Client: The target is an ester cyclase from Actinomycetes, possibly just one domain of it: MTAGHTGAEAVYARYLLVLDERRWEDLGAVVHDEVTHDGRLMTREQFADLLREDVATIPDLRYELRALVVDGDHLAARLWFDCTPVRPFRGVDTRGQRVAFAEHAFYELVDGRIRSIESVVDVDAVRRQVQGG

The starting nanobody is: EVQLQESGGGLVQAGGSLRLSCAASGRTRSINIMGWFRQAPGKEREFVAEIIPVVNKTYYADSVKGRFTISRDNAKNTVYLQMNSLKPEDTAVYYCAAILDLEDEYGYWGQGTQVTVSS

Predicted starting complex, target first:
């Protein structure tokens, strides 16, 4: 009966599209005017700056969704990355090596847009890959 | 722009199965959501199934749940509708449709493929 394109899953799909396409000017469709990111309140423009820095560090960054759980206005996602940092990533110098790692994130939506993000990136996996190589 | 082309329609006896395909071409990277709709003679077009590939979620009309399955080719340009346990009531023209980019409604449609289920 109800199509899913109007629900939280569709909002998250649009968010990932904006990120993968680097369409920062379109973030307002999926992210609130102000967003709390890991406990820090910032404007959408400041959040876009963080995303720009991620891409500058990892130009081939792509957001692959491996799992998504939705309960009302709350989402939890497991994201997977397989990419090549060109600058130190989270304090790890990858020396140009390709690395693969997960990010686990929790989101809260307000009026159909992301208002809160709390996340953990598996930096230990990145560190182990460069030390093992 | 995006072009959608359905195939796989035909005549089938009640209880049978049929698989529809929808090939997308053009600016296919812009496709965010794909779905299937159907329209029987004298009736309004109705939602059948929808897939949101990025989040790997599928949605179905109540009338087809458990009988129909929407899926996507790993090559990402083709969506399928597997129709099992077909009933005469499933007789309709089936349309593939897409929502592009950040839009929130279906704006691109195929020409349709006829499915006829005989009793």

Consultant: All structures and binding effects here are computed, not measured.

Client: Numbering each chain sequentially, what does V54I do in the nanobody?

Consultant: Val54, in CDR2, rests against the target's helical Ala13 and Leu16. With isoleucine, predicted binding is improved. Ile54 keeps both neighbors and reaches Leu17, so the extra carbon probably covers more of this hydrophobic patch. This design becomes the parent for the next step.

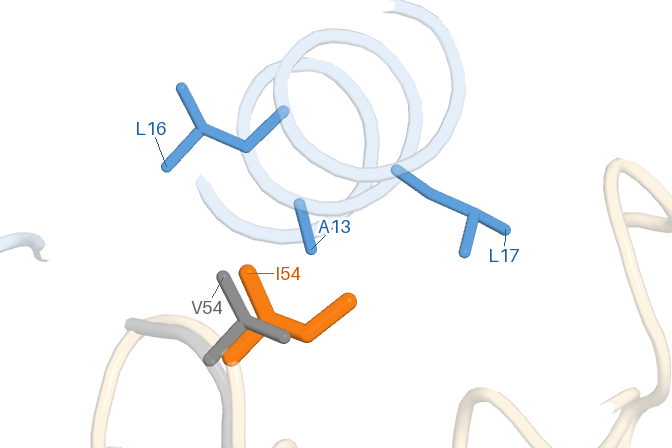
V54I beside target Ala13, Leu16 and Leu17, with the old side chain gray, the new one orange and target residues blue. Each close-up shows one of several predicted models, with close polar atoms joined by dashes; the discussion ignores those that don't recur across predictions.

Client: What about I54V+V55Y+D104L?

Consultant: Ile54 covers that patch, while Val55 sits among target Tyr12, Ala13, Leu65 and Leu68. Asp104 in CDR3 only grazes target His5 and Arg14. The combination is predicted to destabilize the complex. The pose shifts, Val54 loses Leu17, and Tyr55 hydrogen-bonds to target Glu9 but leaves Tyr12 and Ala13. Leu104 hardly engages the target. A shorter residue at 54 and a bulkier one at 55 could both contribute, but this step cannot separate them. The parent stays.

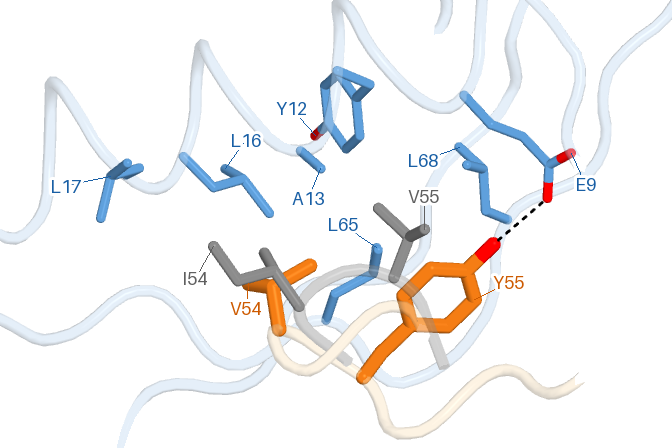
V55Y and I54V with target Glu9, Tyr12, Ala13, Leu16, Leu17, Leu65 and Leu68.

Client: How does N32L fare?

Consultant: Asn32 in CDR1 makes only glancing contact with target Ala13 and Arg14. Predicted binding is improved by the change. Leu32 settles against both, and the backbone of the binder's Glu103 gains a hydrogen bond to Arg14. Leucine likely suits the alanine methyl and arginine's hydrocarbon stem better than a polar amide does. It is carried forward.

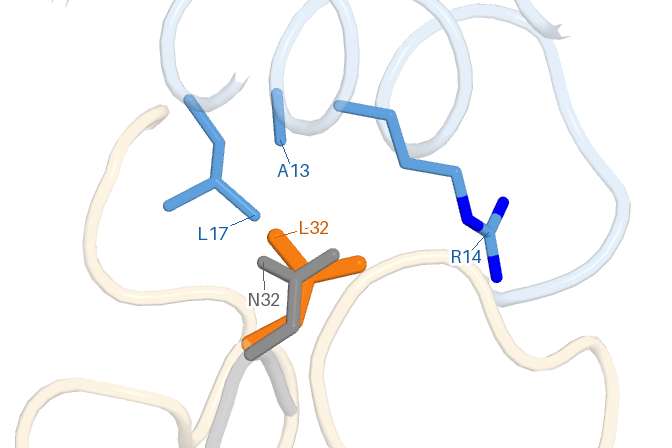
N32L near target Ala13, Arg14 and Leu17.

Client: And D101V, in CDR3?

Consultant: Asp101 forms a salt bridge with target Arg23, but also lies near the like-charged Glu21. Valine is predicted to stabilize the complex, and joins the parent. Val101 contacts Leu17 and Arg23, and its backbone hydrogen-bonds to Arg14. Nonpolar contact and relief from repulsion plausibly outweigh the lost salt bridge, whose value depends on the charges around it.

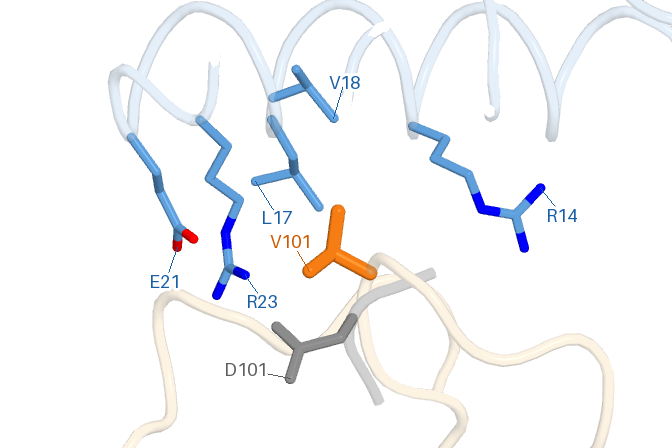
D101V among target Arg14, Leu17, Val18, Glu21 and Arg23.

Client: What happens with E103D?

Consultant: Glu103 engages target Arg14 through its backbone. The substitution leaves predicted binding essentially unchanged. Asp103 makes the same hydrogen bond, which presumably explains why side-chain length matters little. The parent keeps glutamate.

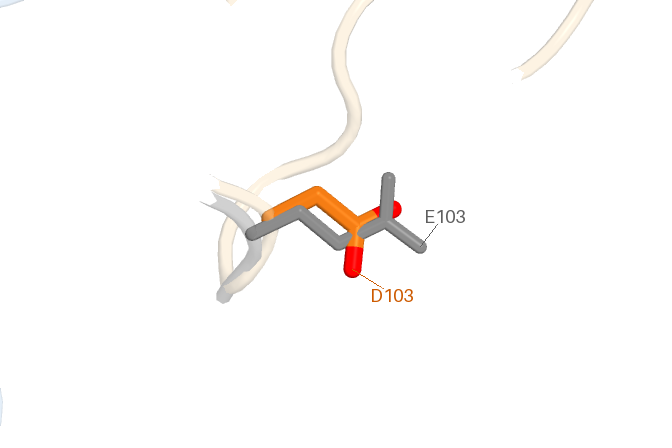
E103D, with no target residue close enough to be drawn.

Client: What does L32N+K57S+Y59E give?

Consultant: In the parent, Leu32 touches target Ala13, Arg14 and Leu17. In CDR2, Lys57 lies against target Glu9 and Tyr59 against His5. Together the substitutions reduce predicted binding and are dropped. Asn32 retains only Leu17, Ser57 hydrogen-bonds to His5 and Glu9, and Glu59 still touches His5. The new polar bonds apparently fail to repay what is lost, though no single substitution can be blamed from this step.

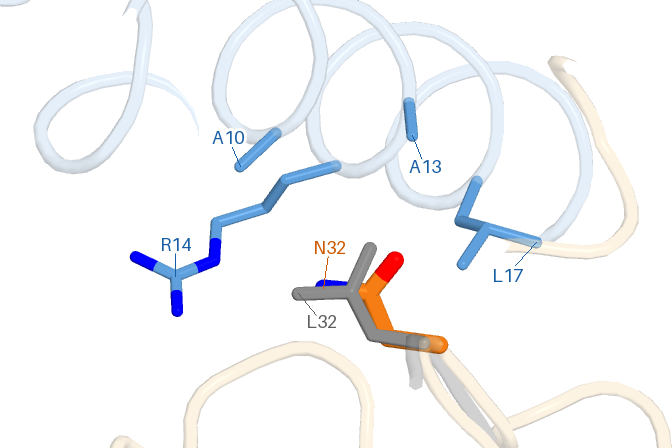
L32N, one of this step's substitutions, near target Ala10, Ala13, Arg14 and Leu17.

Client: And L32N alone?

Consultant: It replaces the same leucine spanning target Ala13, Arg14 and Leu17. Predicted binding is greatly reduced, so Leu32 stays. Asparagine again holds only Leu17, supporting the idea that this stretch of helix needs hydrophobic cover. Since the previous combination suffers less, K57S+Y59E may partly compensate there.

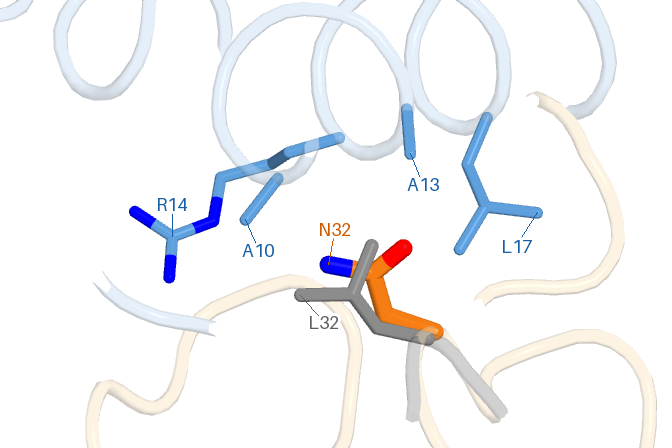
L32N on its own, with target Ala10, Ala13, Arg14 and Leu17.

Client: What comes of S30Y?

Consultant: Ser30 in CDR1 hydrogen-bonds to target Glu21 and Arg23, in a helix and an adjoining loop. With tyrosine, predicted binding is about the same, and the parent stands. The ring lies against both residues, while the binder's Arg29 gains a salt bridge to Glu21. These gains may simply balance the lost hydrogen bonds.

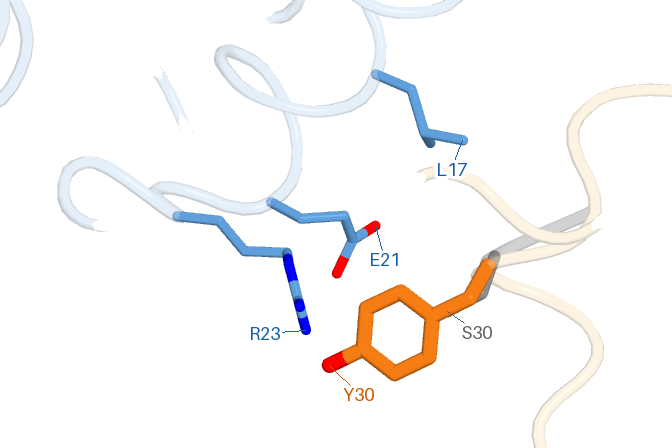
S30Y beside target Leu17, Glu21 and Arg23.

Client: How about I54V+K57T+V101D?

Consultant: Ile54 contacts target Ala13, Leu16 and Leu17, and Lys57 contacts Glu9. Val101 touches Leu17 and Arg23, with a backbone bond to Arg14. This set is predicted to destabilize the complex and is not kept. Val54 and Thr57 keep the same partners, while Asp101 recovers the Arg23 salt bridge but gives up Leu17 and the backbone bond. The result fits the earlier preferences for Ile54 and Val101, without revealing each substitution's share.

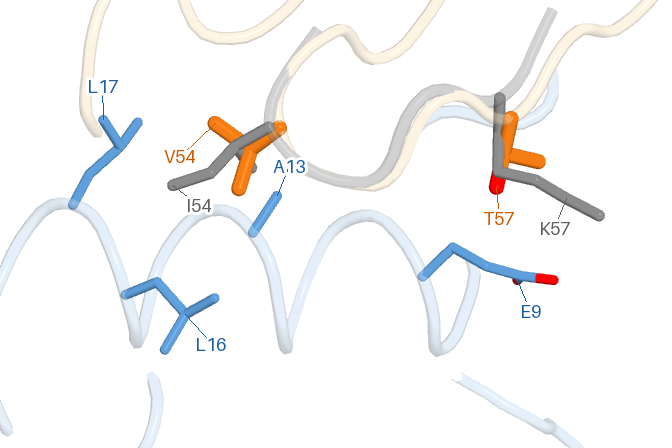
I54V and K57T with target Glu9, Ala13, Leu16 and Leu17.

Client: What is the effect of R27Q+S30E+K57R?

Consultant: Arg27 in CDR1 sits near the target's like-charged Arg23. Ser30 hydrogen-bonds to target Glu21 and Arg23, and Lys57 leans on Glu9. Predicted binding is improved, making this the new parent. Gln27 has no lasting target contact, Glu30 forms a salt bridge with Arg23, and the binder's Arg29 pairs with Glu21. Arg57 keeps Glu9 and hydrogen-bonds to the backbone of Leu68, on a target strand. Better charge matching and the added bond are both plausible causes, so the credit belongs to the group.

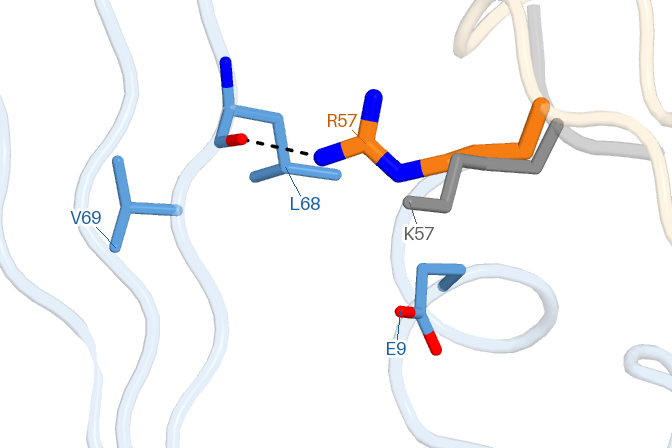
K57R, one of this step's substitutions, with target Glu9, Leu68 and Val69.

Client: What does V55Y do by itself?

Consultant: Val55 now nestles among target Glu9, Tyr12, Ala13, Leu65 and Leu68, where helix meets strand. Tyrosine reduces predicted binding, so valine remains. Tyr55 hydrogen-bonds to Glu9 and still touches Leu65 but loses the others, and the binder's Arg57 lets go of Glu9 and Leu68. The ring seems too large to fit without disturbing its neighbors.

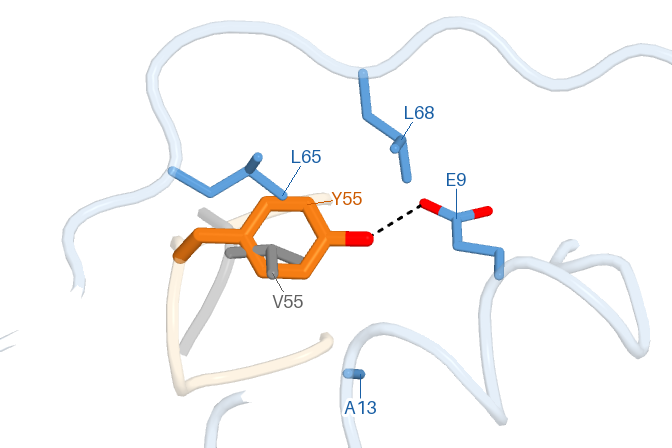
V55Y, with the old binder laid onto the new pose, near target Glu9, Ala13, Leu65 and Leu68.

Client: And R29K+I52L+R57Q?

Consultant: Arg29 has its salt bridge to target Glu21, Ile52 in CDR2 touches target Gly4 and Ala10, and Arg57 links Glu9 with the Leu68 backbone. The complex is predicted to be less stable, leaving the parent in place. Lys29 touches Glu21 without the salt bridge, Leu52 keeps only Ala10, and Gln57 keeps only Glu9. Each substitution sheds an interaction, and any of them could matter.

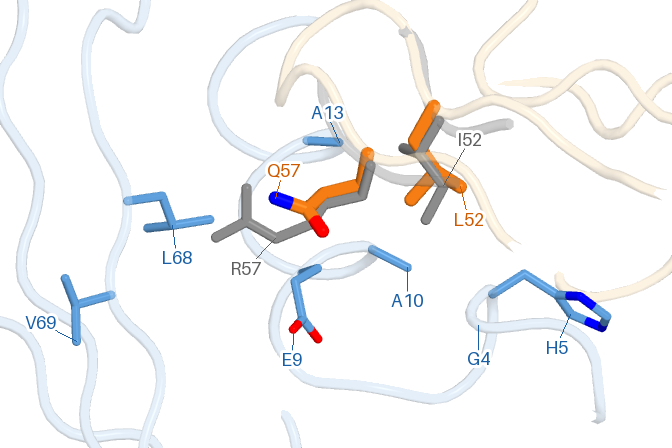
I52L and R57Q with target Gly4, His5, Glu9, Ala10, Ala13, Leu68 and Val69.

Client: Where does R57I lead?

Consultant: It removes just the arginine joining target Glu9 and the Leu68 backbone. Predicted binding is reduced, and Arg57 is retained. Ile57 still touches Glu9 but has no side-chain donor for Leu68, and the binder's Val55 loses contact with Glu9. Arginine's reach, hydrogen bonding and positive charge near an acid probably all help.

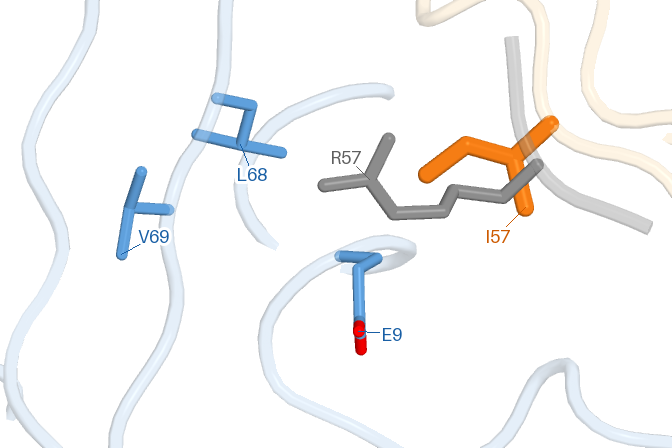
R57I near target Glu9, Leu68 and Val69.

Client: What about Y59I?

Consultant: Tyr59 lies against Gly4, near the target's N-terminus. Isoleucine is predicted to destabilize the complex and is not adopted. Ile59 touches Thr2 and Gly4, and salt bridges appear from binder Arg57 to target Glu9 and from binder Asp104 to target Arg14. However, the binder's Glu50 loses its bond to the Gly4 backbone, Ile52 loses Ala10, and Leu32 loses Leu17. The tyrosine may help seat the wider interface, though these mixed changes give no clear explanation.

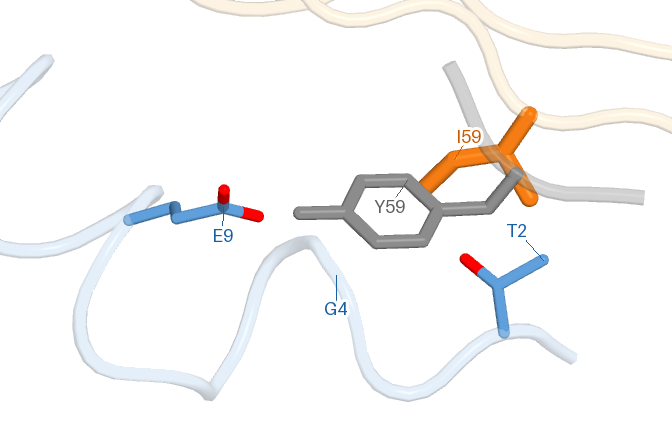
Y59I with target Thr2, Gly4 and Glu9.

Client: And V55A?

Consultant: Val55 is surrounded by target Glu9, Tyr12, Ala13, Leu65 and Leu68. With alanine, predicted binding is virtually unchanged, so the parent keeps valine. Ala55 only brushes Glu9, Leu65 and Leu68, and the contacts do not explain why this costs so little. Alongside the tyrosine result, it suggests that avoiding bulk matters more here than filling the space.

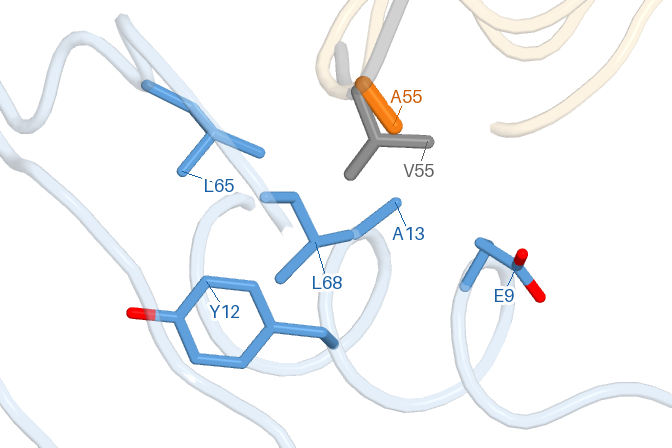
V55A among target Glu9, Tyr12, Ala13, Leu65 and Leu68.

Client: Which design comes out best overall?

Consultant: The one carrying R27Q+S30E+N32L+V54I+K57R+D101V. Its predicted binding is greatly improved over the start, and its interface is modelled with confidence: EVQLQESGGGLVQAGGSLRLSCAASGQTREILIMGWFRQAPGKEREFVAEIIPIVNRTYYADSVKGRFTISRDNAKNTVYLQMNSLKPEDTAVYYCAAILVLEDEYGYWGQGTQVTVSS

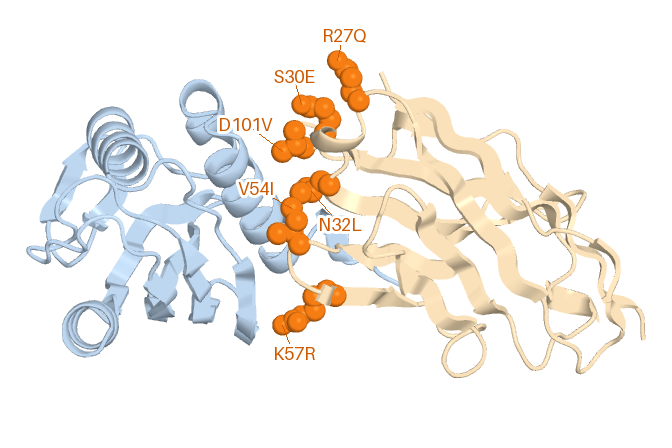
The whole final complex, with the target pale blue, the binder pale orange and side chains that differ from the start as orange spheres.

Client: So what does this target want from a binder?

Consultant: The predictions favor aliphatic side chains over the target helix bearing Ala13, Arg14, Leu16 and Leu17. The binder supplies Leu32, Ile54 and Val101, each supported by a single substitution, with the strongest evidence for Leu32. Around that patch, they favor Arg57 reaching the target's Leu68 backbone, tyrosine over isoleucine at 59, and a small residue at 55. Binder Arg29 and Glu30 complement target Glu21 and Arg23, although their separate contributions are unknown.

In the final model, binder Ile33, Glu50, Ile99 and Tyr106 also gather around target His5, but no step tests them. Position 103 bonds through its backbone and accepts either acid. The predictions argue against asparagine at 32, aspartate at 101, a bulky ring at 55 and isoleucine at 57, and against assuming that a new hydrogen bond or salt bridge will repay lost packing.